# Side-chain swaps in a nanobody against ADP-ribosylation/crystallin J1

The target is ADP-ribosylation/crystallin J1 from Eubacteriales.

Target sequence: MILYRPVGTKELELIKQSEYTKYPARLPEQPIFYPVLNEKYATEIAVWNAKYNDDHKGYVTKFEIDDEYFQHFDIHTVGASYQQEIWVLAQAMEKMHQHMIGKIQVICEIYVNNSVSIF

Starting nanobody, numbered sequentially along the chain: QVKLEESGGGSVQTGGSLRLTCAASGRTSEAPVTGWFRQAPGKEREFVSGIDKFGSNKGYADSVKGRFTISRDNAKNTVDLQMNSLKPEDTAIYYCAASKSFAALYMESGYGYWGQGTQVTVSS

The two are predicted to dock like this:
Amino acid sequence: MILYRPVGTKELELIKQSEYTKYPARLPEQPIFYPVLNEKYATEIAVWNAKYNDDHKGYVTKFEIDDEYFQHFDIHTVGASYQQEIWVLAQAMEKMHQHMIGKIQVICEIYVNNSVSIF
Amino acid sequence: QVKLEESGGGSVQTGGSLRLTCAASGRTSEAPVTGWFRQAPGKEREFVSGIDKFGSNKGYADSVKGRFTISRDNAKNTVDLQMNSLKPEDTAIYYCAASKSFAALYMESGYGYWGQGTQVTVSS
């Protein structure tokens, strides 16, 4: 199952430091990791995040988990039918990483000011 | 029944302060994200600030950073917007809104529940 996560520059630096094998551990006050199921939705979120974040940059990341593990999650449709996300508890992220197939990929880089880069 | 109710609007002079409160009931009390939007006369509605239900993920429009502070009280099911150093450009109807999404804090289209709005007027 392919999942997407829009990230900022600081989170991308931590992903790079892991050699693209891990998303950062969640702080206790951030108990949910919420990747999305659709690239279009992830890209929309990244554009809006870049509009309002401090450096006006956003990135779309992509990762794969095995289908058997994915079946443990409820799919949350949060708007239109393509706007789907799952909610991974912070304590489950280590197990999620163990079920990853391959590495995290950066598939899009976004700059606000009418500039968009696609890898 | 789903309700978001704004309070705390009013008139103030430039440099003044107001505190807006959004009270959530029903399903909106469990919303992943609550946000404030505003619409000035003749302009499109714009994002002002948002906060997740944990109080940890917060966002602000550039025009309000450093002047506005969003906070929440989960015991009361309220989200407050403290507005300091108000300017005439802050004059608008302020709307509370709630989203089912954790991922889309800044996206107006992700907010499915809206209050009726409260007027804020800042005179020179």

All structures and outcomes here are computed predictions, and none has been tested by experiment.

1. With F102→V + M107→F, both in the binder's CDR3 loop, computed binding goes down sharply from the starting design, which serves as the baseline. F102 originally nestles among target I32, Y34 and W87 and makes a backbone hydrogen bond to target E85, while M107 lies along the target helix at E44, I45 and W48. The variant has no reliable docked position. Valine may underfill one site, or a rigid ring may fit the other poorly.

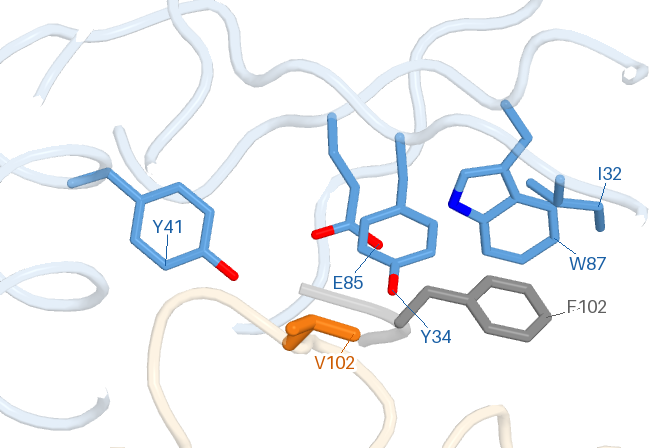
F102→V, laid onto the earlier design's pose near target I32, Y34, E85 and W87, with the old side chain gray, the new one orange and target residues blue. The close-ups each come from a single predicted structure, whose polar contacts are dashed; the description keeps to bonds found in a majority of the models.

2. S56→E in CDR2 + G110→K in CDR3 leaves computed binding about level. Glutamate loses serine's hydrogen bond to the backbone of target E29 and, while touching E29 and Q30, brings two negative charges together. Lysine reaches target Y41 and V78 and hydrogen-bonds to Q83, where glycine only grazes V78. A loss and a gain may cancel, or neither swap may matter much. The baseline stays.

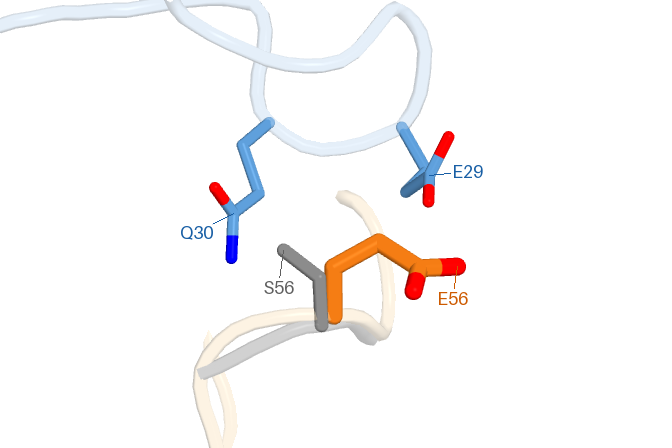
S56→E beside target E29 and Q30.

3. The CDR3 pair Y106→F + G110→D is predicted to destabilize the complex severely. In the baseline, Y106 rests against W48, N49 and Y52 on the target helix. Phenylalanine removes only its hydroxyl, while aspartate introduces a charge near the nonpolar target V78. Either could be costly, but the variant cannot be placed with confidence, so there are no new contacts to tell them apart.

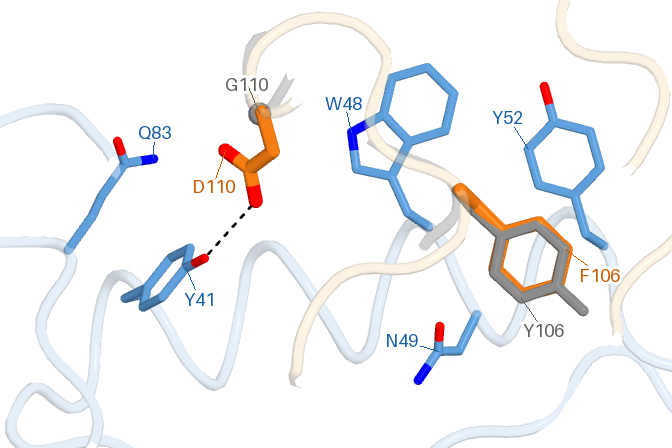
Y106→F + G110→D with target Y41, W48, N49, Y52 and Q83.

4. Y106→P alone is expected to give a far weaker binder. No dependable binding geometry remains. Proline cannot offer the broad aromatic face that tyrosine presents to target W48 and Y52, and it also restricts the backbone and removes an amide hydrogen. Lost surface and a distorted CDR3 are both plausible causes.

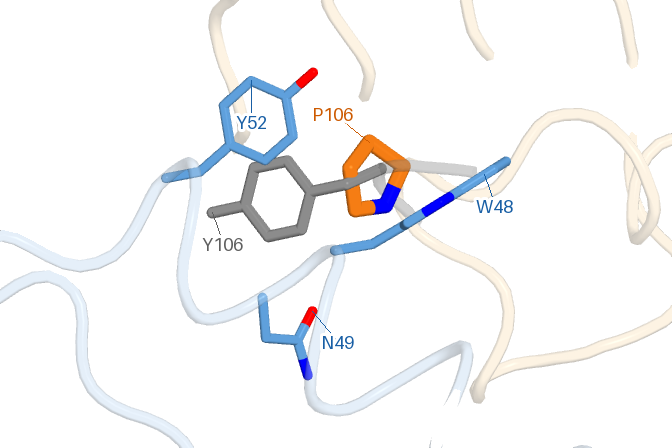
Y106→P with target W48, N49 and Y52.

5. Computed binding goes down steeply with K100→N + S101→K in CDR3. Both original residues touch target V78, and the S101 hydroxyl hydrogen-bonds to target Y41 and E85. Lysine might seem a good partner for that glutamate, but it is probably too long for a site that accommodates serine. The variant's placement is uncertain, and the shorter side chain at binder position 100 may contribute too.

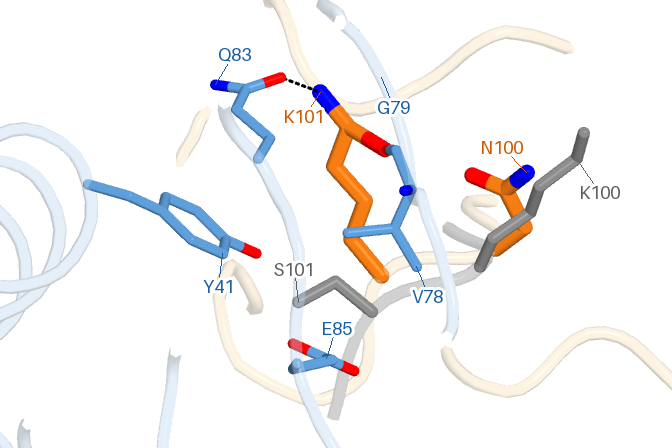
K100→N + S101→K with target Y41, V78, Q83 and E85.

6. A103→L + M107→S, again in CDR3, is predicted to destabilize the complex greatly. A103 sits against target Y34, where leucine may be too bulky. Serine, meanwhile, is short and polar, an unlikely substitute for methionine across target E44, I45 and W48. No convincing docked arrangement emerges, so crowding and lost hydrophobic contact both remain possible.

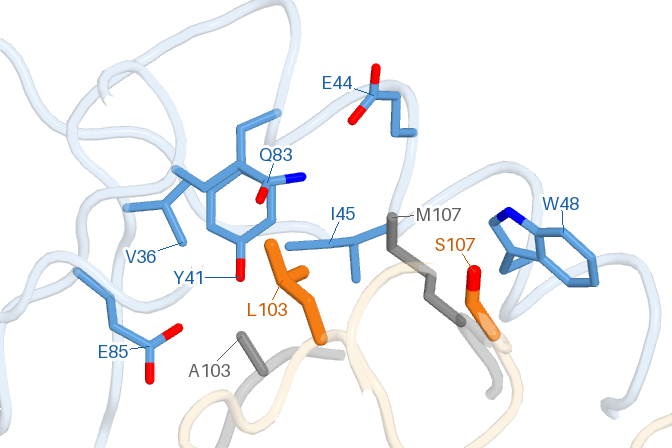
A103→L + M107→S, laid onto the earlier design's pose near target V36, Y41, E44, I45 and W48.

7. A design with F54→L in CDR2 + G110→E in CDR3 is expected to be a much weaker binder. Leucine still meets target P31 and I32, as phenylalanine does, and glutamate gains a hydrogen bond to target Q83, so the contacts alone do not explain the drop. Leucine may cover the target loop less well than a flat ring, or an added negative charge may be unwelcome on a surface that already carries several acidic residues.

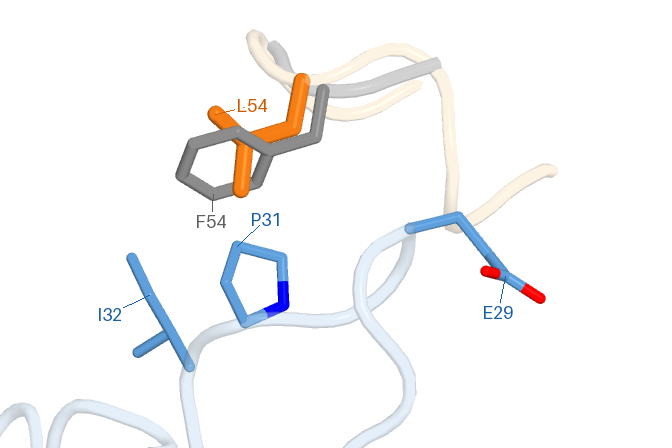
F54→L beside target E29, P31 and I32.

8. With L105→M + G112→A in CDR3, computed binding goes up, and this variant becomes the baseline. Neither position makes a lasting contact with the target before or after the swaps, so any explanation is indirect. Alanine allows fewer backbone conformations than glycine and may steady the loop, while methionine may settle differently within the binder. The trial does not separate the two.

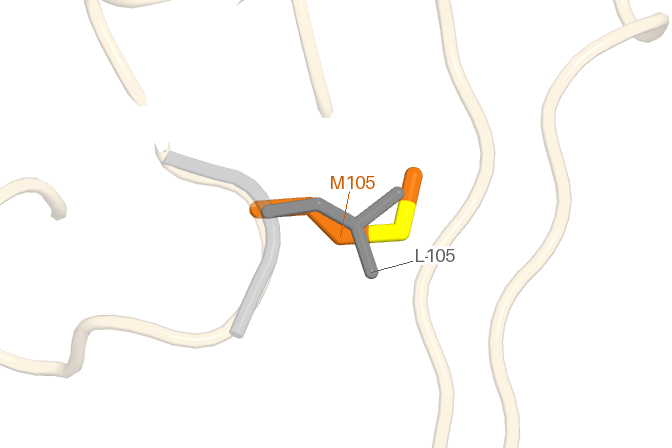
L105→M, with no target residue close enough to be drawn.

9. F54→G + Y106→H sends computed binding far below the new baseline. Glycine removes the CDR2 ring that covers target P31 and I32, and histidine offers a smaller, more polar ring in place of the one facing target W48, N49 and Y52. The binder no longer docks in a well-defined way, plausibly because two separate patches lose nonpolar surface at once.

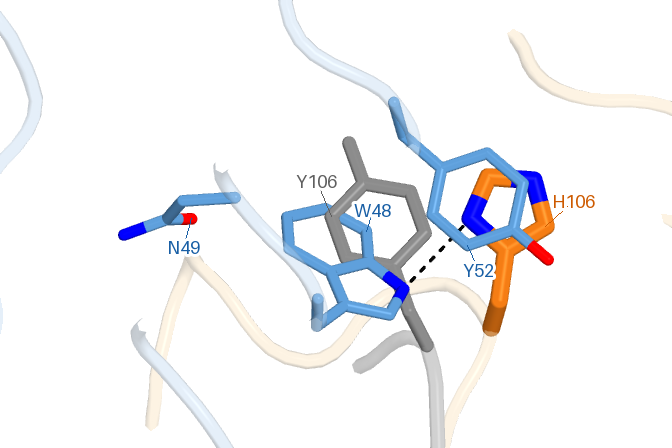
Y106→H with target W48, N49 and Y52.

10. F54→L + K100→Q is predicted to destabilize the complex markedly. This time leucine keeps target P31 but loses I32. Glutamine only brushes target V78, E85 and W87, whereas lysine lies firmly against V78, presumably through its long hydrocarbon stem. Contact thins at both positions, and either may account for the loss.

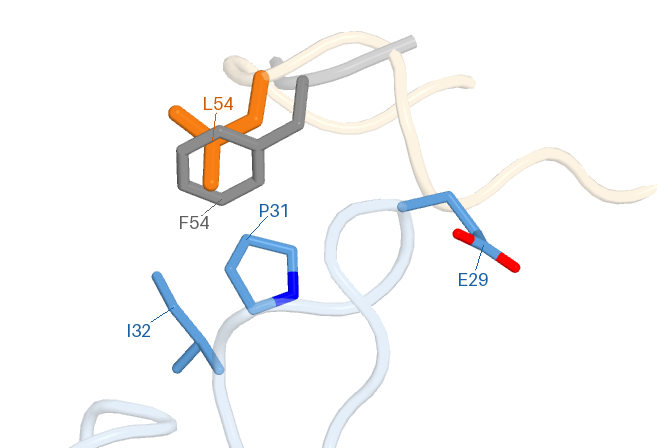
F54→L with target E29, P31 and I32.

11. P32→K in CDR1 + S56→A in CDR2 is expected to make a stronger binder, and both swaps join the baseline. Lysine takes over proline's contact with target W87, and alanine stays against target E29 while giving up the hydrogen bond to its backbone. That bond is evidently dispensable here. A lysine can lay its stem and positive charge against a tryptophan ring, which might help, but no new contact appears and neither swap can be credited alone.

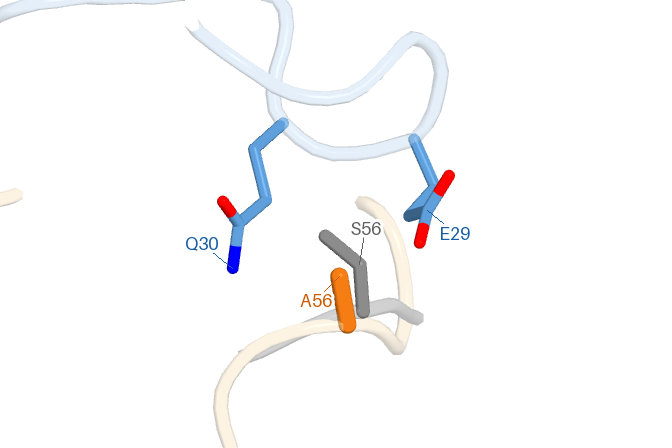
S56→A beside target E29 and Q30.

12. Under F54→I + M107→V, computed binding goes down by a wide margin. Isoleucine retains target P31 and I32, while valine keeps target I45 and W48 but no longer reaches E44. The binder's framework contacts also change: K65 loses its hydrogen bond to the backbone of target Y52, F47 gains a backbone hydrogen bond to that residue, and D62 comes close to the like-charged target D54. The smaller, branched side chains may alter how the whole binder sits.

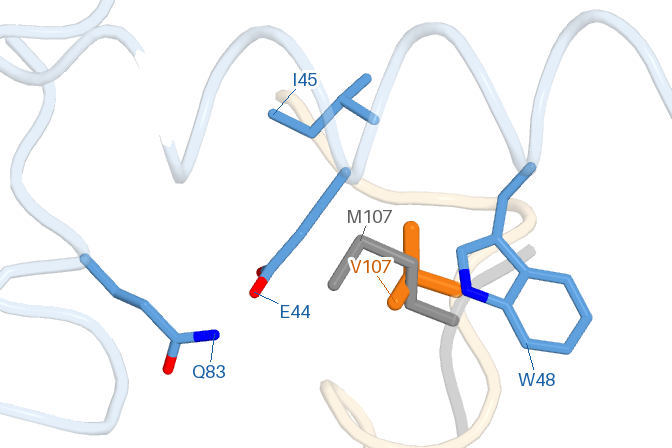
M107→V with target E44, I45, W48 and Q83.

13. The CDR3 swaps M107→F + S109→F are predicted to destabilize the complex. The ring at 107 touches target E44 and W48 but misses I45, and the ring at 109 finds no stable partner, where serine lightly meets target Q83. Binder K65 again loses its hydrogen bond to the backbone of target Y52. Flexible methionine may follow the helix surface better than phenylalanine, although that swap is not tested alone.

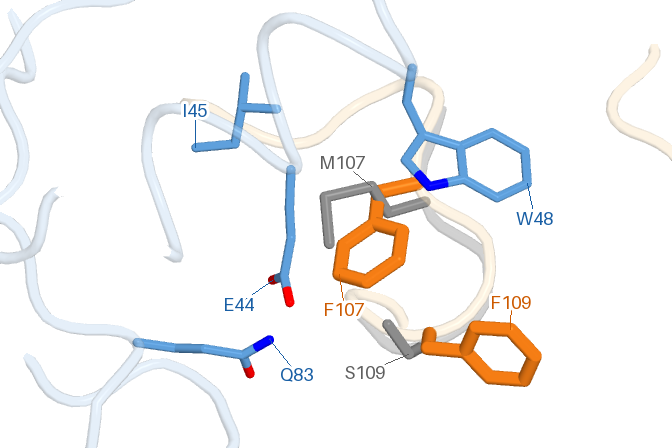
M107→F + S109→F with target E44, I45, W48 and Q83.

14. A far weaker binder is expected from K100→Y. Tyrosine makes only glancing contact with target V78 and W87, in place of lysine's close fit against V78. This single swap shows that the position matters in its own right. Lysine's slender shape, its positive charge on an acidic target, or both may be what tyrosine fails to supply.

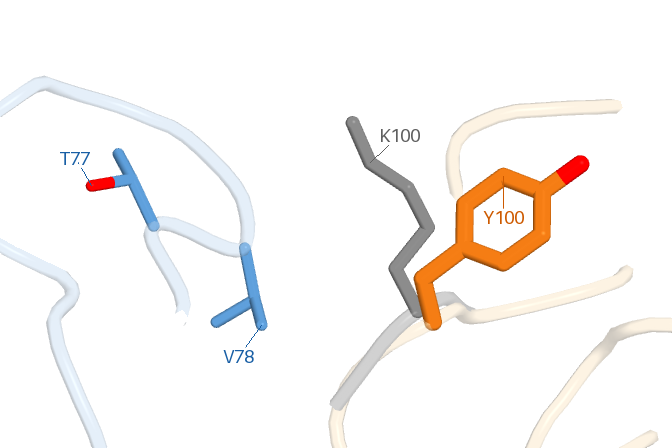
K100→Y beside target T77 and V78.

15. G110→L is predicted to stabilize the complex and is carried into the baseline. Where glycine scarcely reaches target V78, leucine fits against both V78 and Q83, and binder A103 gains a backbone hydrogen bond to target E85. The nonpolar side chain probably fills unused space and helps seat CDR3. Lysine also reaches V78 in trial 2 without a net gain, but it carries a charge and comes with another swap.

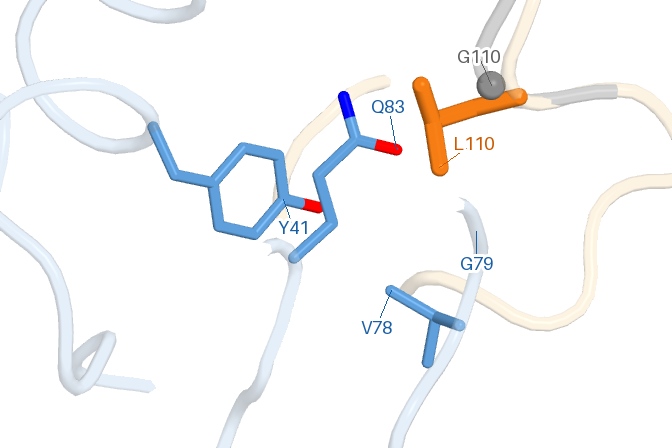
G110→L with target Y41, V78, G79 and Q83.

16. Computed binding goes down with Y106→N. Asparagine still touches target W48 and Y52 and adds a hydrogen bond to N49, while binder A104 gains contact with target I45. These additions apparently do not repay the loss of a large ring beside two aromatic target residues. A new hydrogen bond is often worth little when its partners must give up bonds to water to form it.

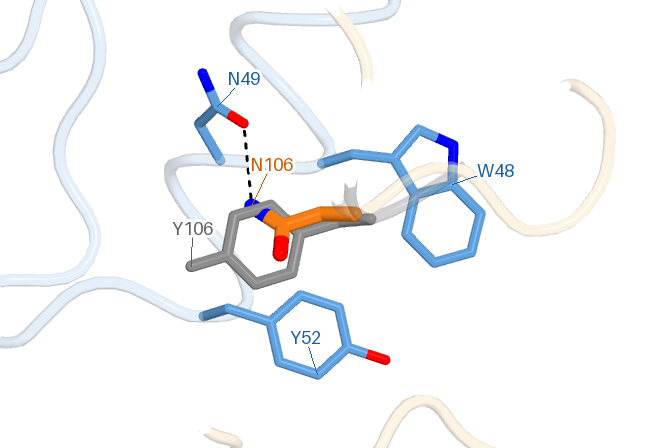
Y106→N with target W48, N49 and Y52.

17. K100→A + Y106→W is expected to yield a weaker binder. Tryptophan keeps tyrosine's contacts with target W48, N49 and Y52 and adds a hydrogen bond to N49, but binder framework residue A61 loses touch with Y52. Alanine only skims target V78 and W87. The loss of lysine's hold on V78 could explain the result, as could displacement by the larger ring, so tryptophan's own effect remains unresolved.

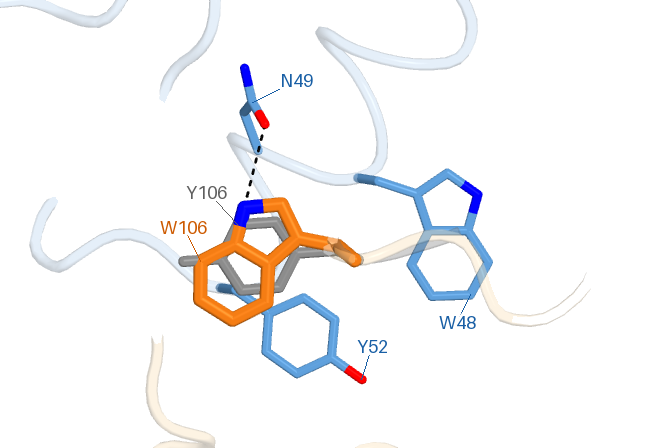
Y106→W with target W48, N49 and Y52.

The best design overall is the baseline from trial 15, carrying P32→K + S56→A + L105→M + G110→L + G112→A. It is expected to be a far stronger binder than the starting nanobody, and its interface is predicted with confidence.

Final sequence: QVKLEESGGGSVQTGGSLRLTCAASGRTSEAKVTGWFRQAPGKEREFVSGIDKFGANKGYADSVKGRFTISRDNAKNTVDLQMNSLKPEDTAIYYCAASKSFAAMYMESLYAYWGQGTQVTVSS

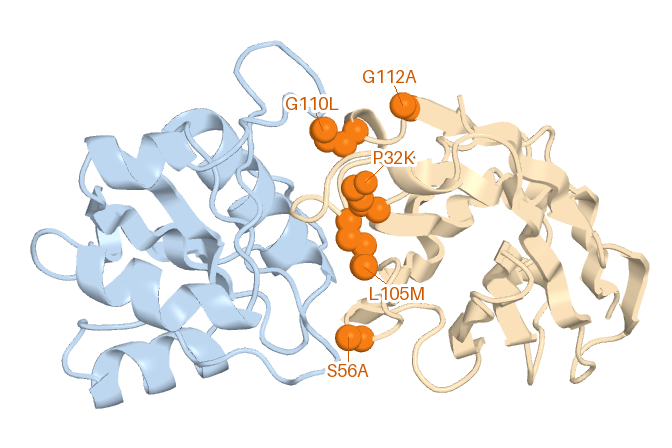
The final complex, with the target pale blue, the binder pale orange and the side chains that differ from the start as orange spheres.

The predictions favor a binder whose CDR3 spans the target's helix and neighboring loops. On the helix, they favor tyrosine at binder position 106 against target W48, N49 and Y52, and flexible methionine at 107 along target E44, I45 and W48. Around target V78, they favor lysine at 100 and a nonpolar leucine at 110. Between these patches, small binder residues S101 and A103 flank aromatic F102, and all three hydrogen-bond to target E85 through side chain or backbone. Single swaps support the choices at 100, 106 and 110, while the others rest on paired swaps.

Outside CDR3, the favored binder keeps aromatic F54 against target P31 and I32, with framework F47, A61, D62 and K65 meeting the target stretch from Y52 to H56. Binder K32 with A56, and M105 with A112, improve computed binding as pairs. The predictions argue against proline or a small polar residue at 106 and against tyrosine at 100. More tentatively, they discourage shrinking 54, 100, 102 or 107, enlarging 101 or 103, and placing a ring at 107 or an acidic residue at 110. An added hydrogen bond is not enough to justify a swap that gives up well-fitted nonpolar surface.